Side-chain substitutions in a nanobody modelled against a DUF357 protein

The starting design was a 124-residue nanobody that sat against a helical face of its target, a DUF357 domain-containing protein from Methanoculleus. All structures and binding effects described here were computed, and none was measured. Residues are numbered sequentially along each chain, without an antibody numbering scheme.

Target sequence: MADRLHEKTTRYERMLSEAITAVETGPDRASLLSEAAEMVVAEARRGHLDGSLHLRNQEYAAALSLFSYGYGWLDAGVRAGLLRVTGRRDLFTV

Starting nanobody: EVQLVESGGGLVRAGGSLRLSCAASLRYFHLSAYTVGWFRQDPGKEREFVAAISANGRRTSYPDSVKGRFTISKDNARNAVYLQMNNLKPEDTAVYYCAVSVRNSIEDGLANYWGQGTQVTVSS

Co-folded model of the target and the binder:
């Protein structure tokens, strides 16, 4: 069971890090939507950062929770139209 | 704590070049997900912003004091960020630090994690 959790946790770390690099907040002006989009990406990065610290300490359930939290922010941002997917569409569908 | 490790520092004559590297010590920590910056500090002085690169690598930023001489870049395959320093001057002598941030900017020095630093000494 620990092996399955460890595998899922490391896979979710990779998926989150790749998803973060596959979105853009838009190129334009400072606006409320621009600021919201940047906050969404910052929360996704915070989930990755904090999850990676738990992963280092072999705290796999906590790490997986934080990677999933970060992924949820990105998915919400894309669905809300705040983020544009620039690659790896497979991470944001089905 | 995330441990960032700088390397490539040393002693060089004025006009010379050095390339600094920043790597994360954690296997699963990917610098490609973060804004990364370089800063420098002389003893007794405030830390000075030197260069920044966005997570996707498309935006870079430099103060006038190094613009045209220093180039920040990232290599996602090697999970590393570099600072190429050309035409070095004695005033570039400092301890150089890399830093990461979850925000899209880092120029204000409010970063989430910092490296231990690497000494660069430029002799005349």

CDR1 supplied much of the contact. Its Y34 lay against target R45, H48 and L49, while Y28 and H30 reached target E13. From CDR3, V102 and N104 met target R45, and N112 and Y113 rested on target L49. R58 of CDR2 paired with target E24, and the nanobody's N-terminus touched target L53 and R56.

The first mutant combined R58Y with V102Q, and its predicted affinity sank below that of the starting design. R58 had formed a salt bridge with target E24, and V102 had packed against target R45 and R46. Tyrosine cannot supply the positive charge, and glutamine puts a polar amide where a compact hydrocarbon had been. Either could have mattered, but the mutant had no reliable pose from which to judge. The starting design remained the current lead.

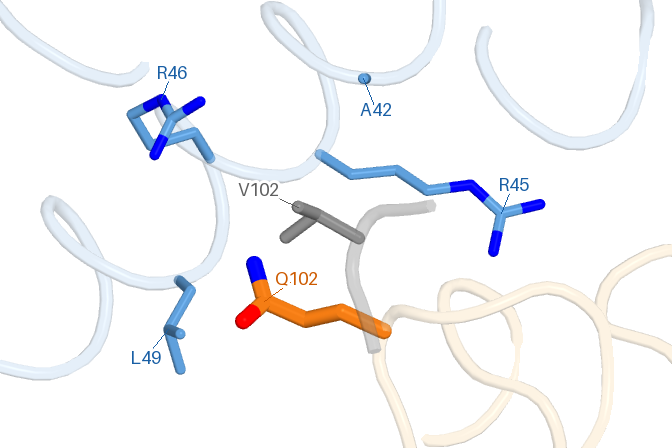
V102Q beside target A42, R45, R46 and L49, with the old side chain in gray, the new one in orange and target residues in blue. Only one of the repeated predictions is pictured each time, with dashes for its possible hydrogen bonds; some don't hold up in repeat predictions, and the text doesn't count them.

Against the target, the mutant carrying Y34M and N104Y was predicted to perform worse than the current lead. Besides packing, Y34 had hydrogen-bonded to target H48 and the backbone of target L49, bonds that methionine is poorly equipped to make. N104 had hydrogen-bonded to target R45 beside E38, where a tyrosine ring may be too bulky. The complex could not be modelled with confidence, and neither substitution was kept.

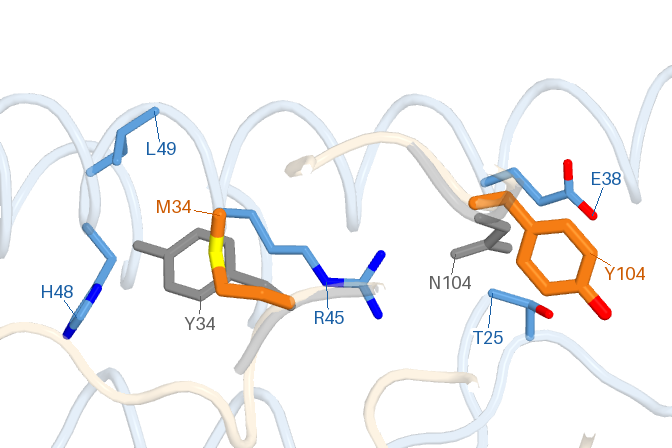
N104Y and Y34M, laid onto the earlier design's pose, with target T25, E38, R45, H48 and L49.

F29L with Y113W was a probable improvement, and a large one. Y113 had touched only target L49, whereas tryptophan spanned both L49 and L53. Leucine 29 merely grazed target L49, on which phenylalanine had packed. Elsewhere, nanobody E1 gained a salt bridge with target R56, Q3 reached target L53 and L26 reached target S52, although Y28 stopped packing on target T10 and Y34 on target H48. A broad indole suits two neighbouring leucines, which may explain the gain, but its share could not be separated from that of F29L. This mutant became the current lead.

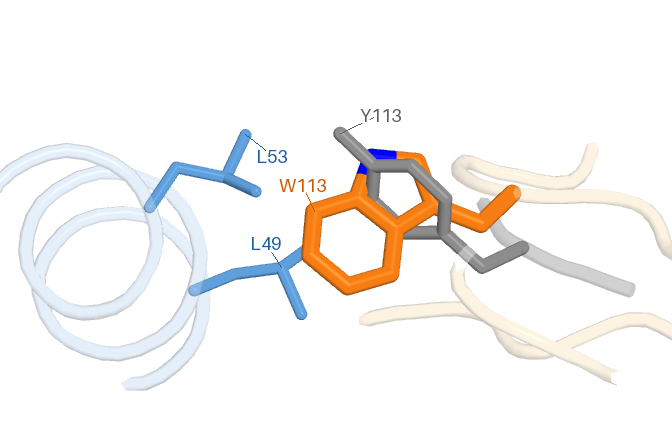
Y113W with target L49 and L53.

Y28H and S105Y were next built into the current lead, giving what was computed to be the weaker binder. Histidine 28 packed against target E13 and L55 just as tyrosine had, and position 105 made no lasting contact with either side chain. The contacts therefore did not explain the decline, and the mutant was set aside.

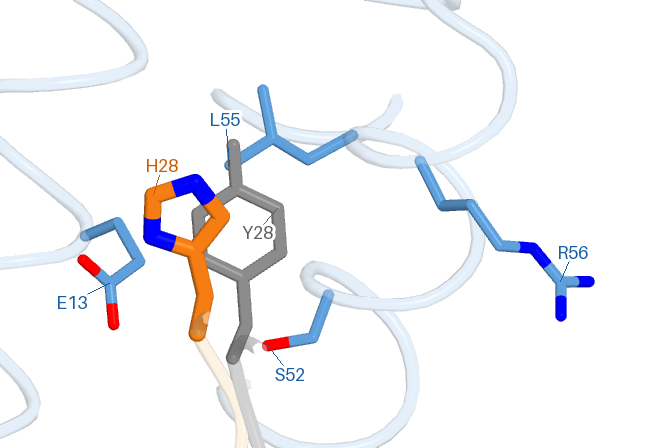
Y28H with target E13, S52, L55 and R56.

Y28W together with Y34W was predicted to render the nanobody much less potent at binding the target. No dependable pose emerged. Y28 had lain against target E13 and L55, and Y34 had made hydrogen bonds to target H48 and the backbone of target R45 and L49. Tryptophan is larger and lacks the hydroxyl, so aromatic character alone was apparently insufficient at one or both sites.

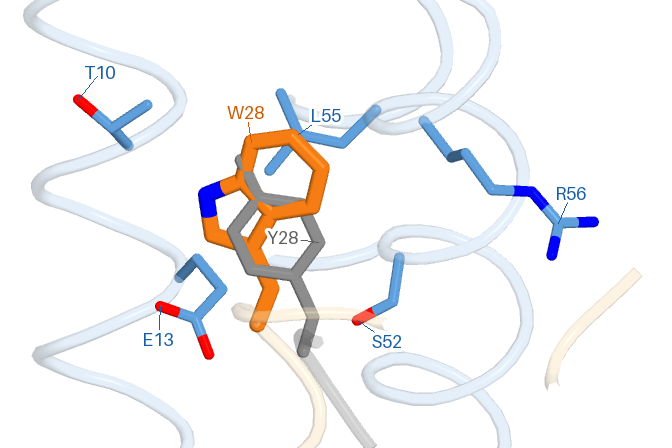
Y28W with target T10, E13, S52, L55 and R56.

With Y34L and R58Y, predicted affinity fell far below that of the current lead. Leucine could offer a hydrophobic surface to target L49, but none of the side-chain hydrogen bonds of Y34. R58Y also removed the charge that had paired with target E24. These losses plausibly explain why the nanobody could not be placed reliably.

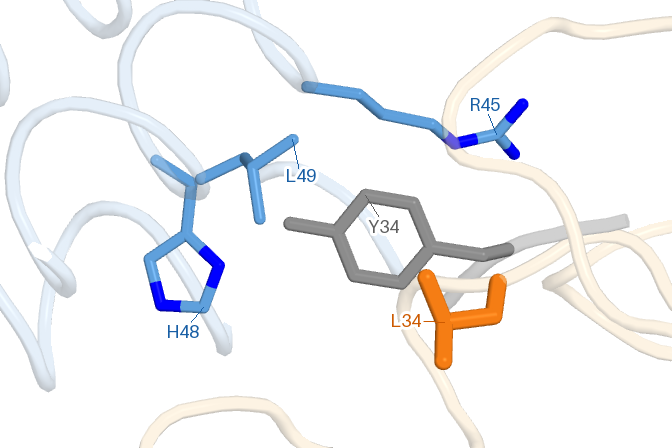
Y34L with target R45, H48 and L49.

The mutant bearing L26A and Y28E performed far worse in the predictions than the current lead. L26 had packed against target S52 and R56, which alanine would struggle to reach. Y28E replaced a ring lying on target E13 and L55 with a carboxylate that might be repelled by the former and poorly matched to the latter. With the pose uncertain, both explanations remained inferences.

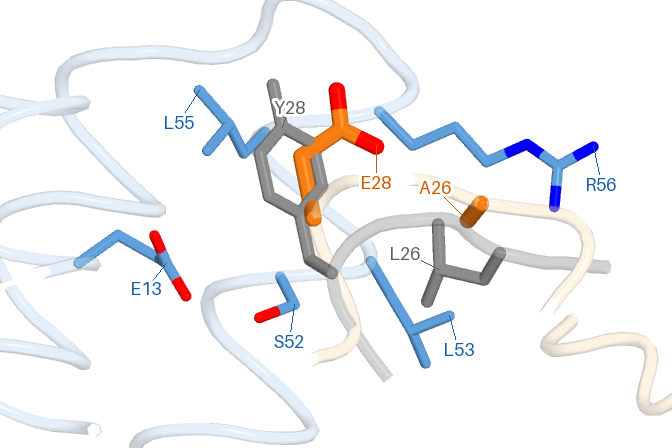
Y28E and L26A with target E13, S52, L53, L55 and R56.

A33D with N112K amounted to a probable severe impairment. A33 had hydrogen-bonded to target R45 through its backbone, and N112 had rested on target L49. Both substitutions brought charge close to hydrophobic residues, aspartate near target I20 and lysine near target L49, where shedding water would be costly. Again there was no trustworthy pose, and the current lead stood.

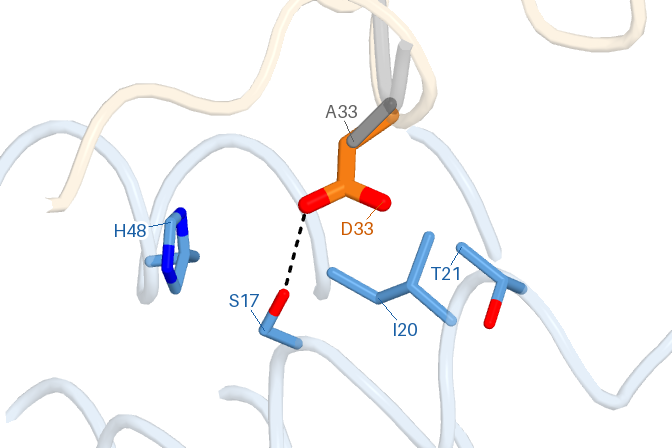
A33D with target S17, I20, T21 and H48.

Y34L was then paired with V102L, and the product was expected to be much the weaker binder. V102 had fitted against target A42, R45 and R46 while its backbone hydrogen-bonded to R45. A longer leucine might crowd that arrangement, but the simultaneous loss of the Y34 ring and hydroxyl could have sufficed. The model gave no firm placement, and the pair was discarded.

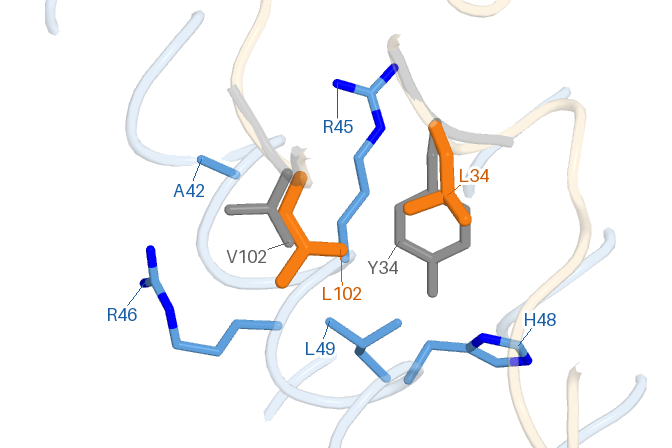
V102L and Y34L, laid onto the earlier design's pose, with target A42, R45, R46, H48 and L49.

Y28H with A33L was predicted to make the nanobody more potent at binding than the current lead. Leucine 33 kept the backbone hydrogen bond to target R45 and added packing against target S17, I20 and H48, apparently filling space that alanine had left open. Histidine 28 retained the tyrosine's contacts with target E13 and L55. Because Y28H had also appeared in a mutant predicted to be weaker, A33L was the likelier source of the gain, although it was not tested alone. Both were carried into the new current lead.

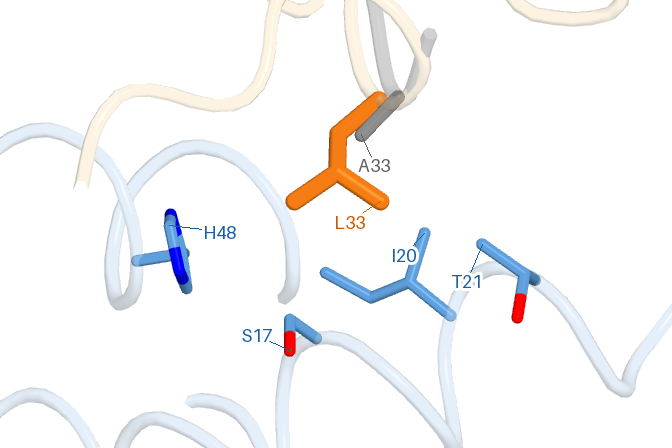
A33L with target S17, I20, T21 and H48.

The affinity of the mutant with L33A and Y34T probably dropped far below that of the current lead. Alanine withdrew the side chain that had reached target S17, I20 and H48. Threonine retained a hydroxyl at position 34, but presumably on too short a side chain to reproduce the tyrosine's bonds to target H48 and L49. No credible pose was obtained.

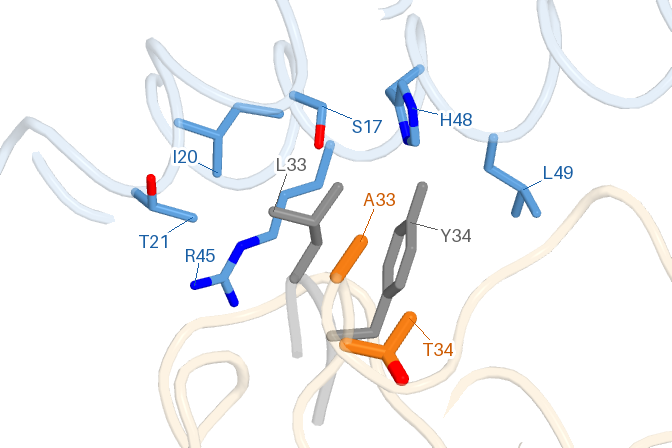
L33A and Y34T with target S17, I20, T21, R45, H48 and L49.

A triple mutant of H30Y, N104D and E107S was computed to perform better than the current lead. Tyrosine 30 preserved the histidine's hydrogen bond to target E13 and added packing on target E13, S17 and H48, while nanobody H28 gained its own hydrogen bond to E13. Aspartate 104 turned a hydrogen bond with target R45 into a salt bridge, though it sat close to the like charge of target E38. Position 107 made no persistent contact before or after. The extra packing and the ion pair may together have outweighed the repulsion, and all three substitutions passed into the current lead.

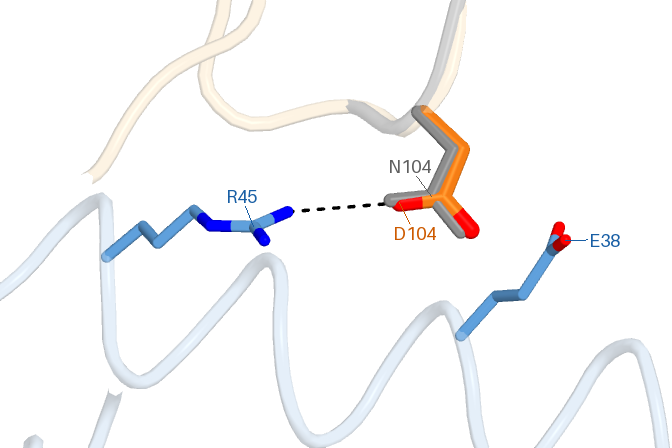
N104D with target E38 and R45.

L26N, Y34G and N112G together were a probable heavy loss. The two glycines removed side chains that had rested on target L49, along with the tyrosine's hydrogen bonding, and may also have loosened the loops. Asparagine made position 26 polar where leucine had packed against target S52 and R56. The mutant had no well-defined pose and was not retained.

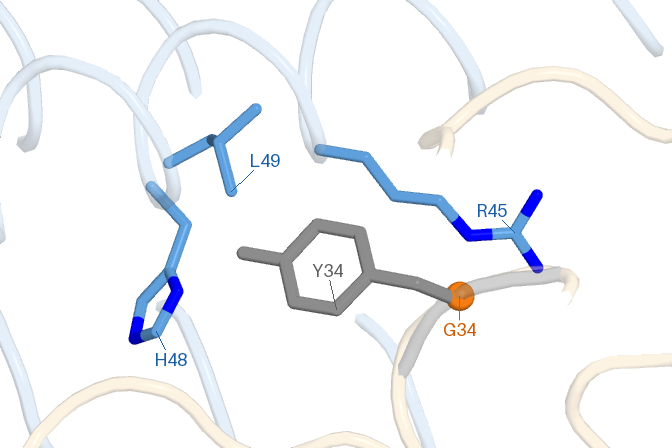
Y34G, laid onto the earlier design's pose, with target R45, H48 and L49.

The reversions L33A and W113Y, made in the current lead, gave a far weaker predicted binder. Alanine 33 kept its backbone bond to target R45 but lost the packing on target S17, I20 and H48. Nanobody Y30 also lost its hydrogen bond to target E13 and its packing on target H48, suggesting that L33 had helped to seat its neighbour. Tyrosine 113 still touched target L49 and L53, so the visible damage lay in CDR1, although the smaller ring may have contributed. The current lead was unchanged.

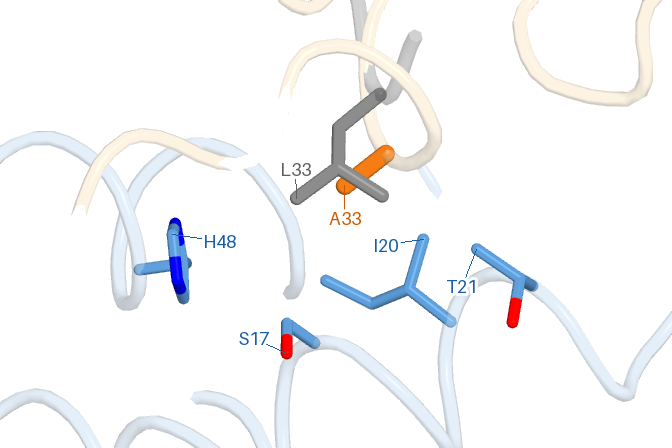
L33A with target S17, I20, T21 and H48.

L29P with W113F was expected to leave the nanobody much less potent at binding. Phenylalanine 113 held no stable contact where tryptophan had covered target L49 and L53, and proline gave up the marginal contact of L29 with target L49. Nanobody H28 also lost its packing on target L55, and Y30 on target S17. Proline may have distorted CDR1 while the smaller ring uncovered the leucines, and neither substitution was kept.

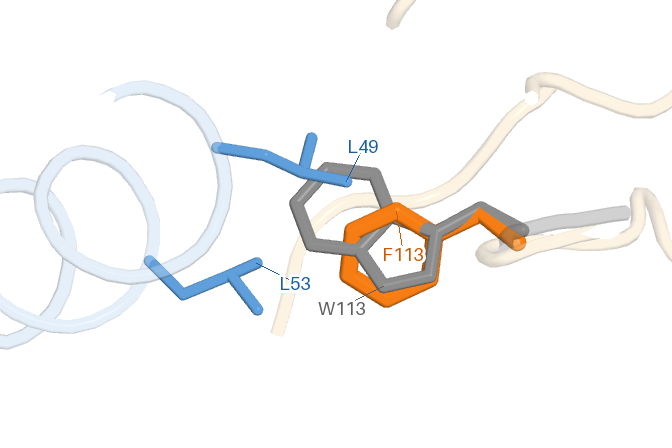
W113F with target L49 and L53.

With L26I and L29V, predicted affinity stayed about level with the current lead. Isoleucine 26 kept the contacts with target S52 and R56 and added L53, while valine 29 packed on target L49, which leucine had only brushed. These similar aliphatic side chains seemed to be tolerated, but their added contacts brought no clear benefit, and the current lead was retained.

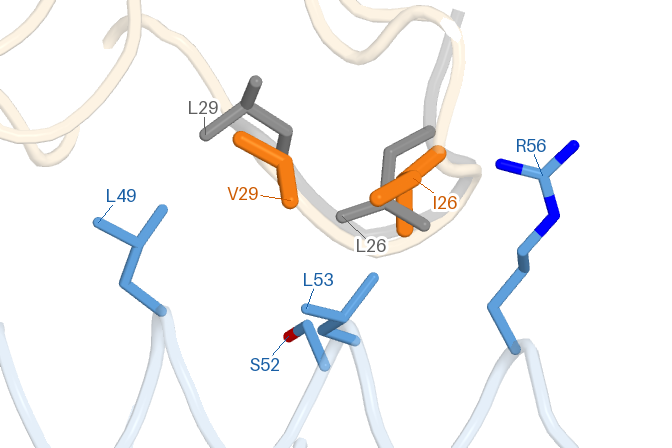
L26I and L29V with target L49, S52, L53 and R56.

The best design overall therefore carried Y28H, F29L, H30Y, A33L, N104D, E107S and Y113W. Its interface was modelled with confidence, and it was predicted to bind far better than the starting design.

Final nanobody: EVQLVESGGGLVRAGGSLRLSCAASLRHLYLSLYTVGWFRQDPGKEREFVAAISANGRRTSYPDSVKGRFTISKDNARNAVYLQMNNLKPEDTAVYYCAVSVRDSISDGLANWWGQGTQVTVSS

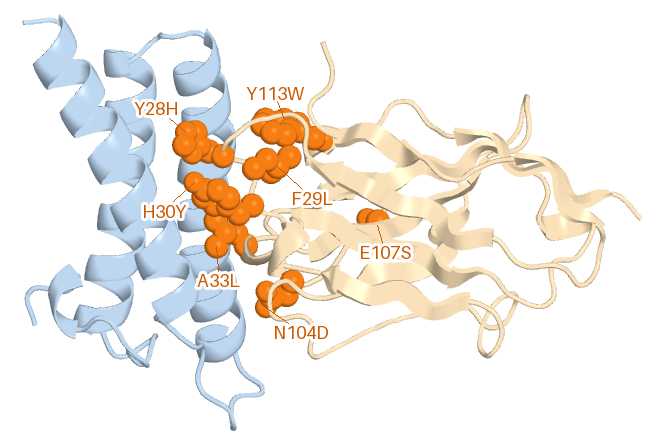
The whole final complex, with the target in pale blue, the nanobody in pale orange and the side chains that differ from the start as orange spheres.

Taken together, the predictions favored a binder that covered the target's hydrophobic residues and satisfied the polar groups around them. On the nanobody, this meant tryptophan at 113 across target L49 and L53, leucine at 33 against target S17, I20 and H48, and tyrosine at 30 hydrogen-bonded to target E13. Tyrosine at 34 appeared central, combining packing on target R45 and L49 with hydrogen bonds. Every mutant that replaced it lost a reliable pose, though each also carried other substitutions. Target R45 was further held by the backbone at 33 and 102, and by aspartate at 104. The favored designs kept a compact valine at 102, asparagine at 112, histidine or tyrosine at 28, and leucine or isoleucine at 26, with E1 paired to target R56.

The predictions weighed against replacing Y34, shrinking the side chains at 26, 33 or 113, enlarging V102, and putting proline at 29. They also disfavored mutants that removed R58 or placed charge at 28, 33 or 112. Since every mutant combined substitutions, these preferences were better supported as a pattern than at any single position.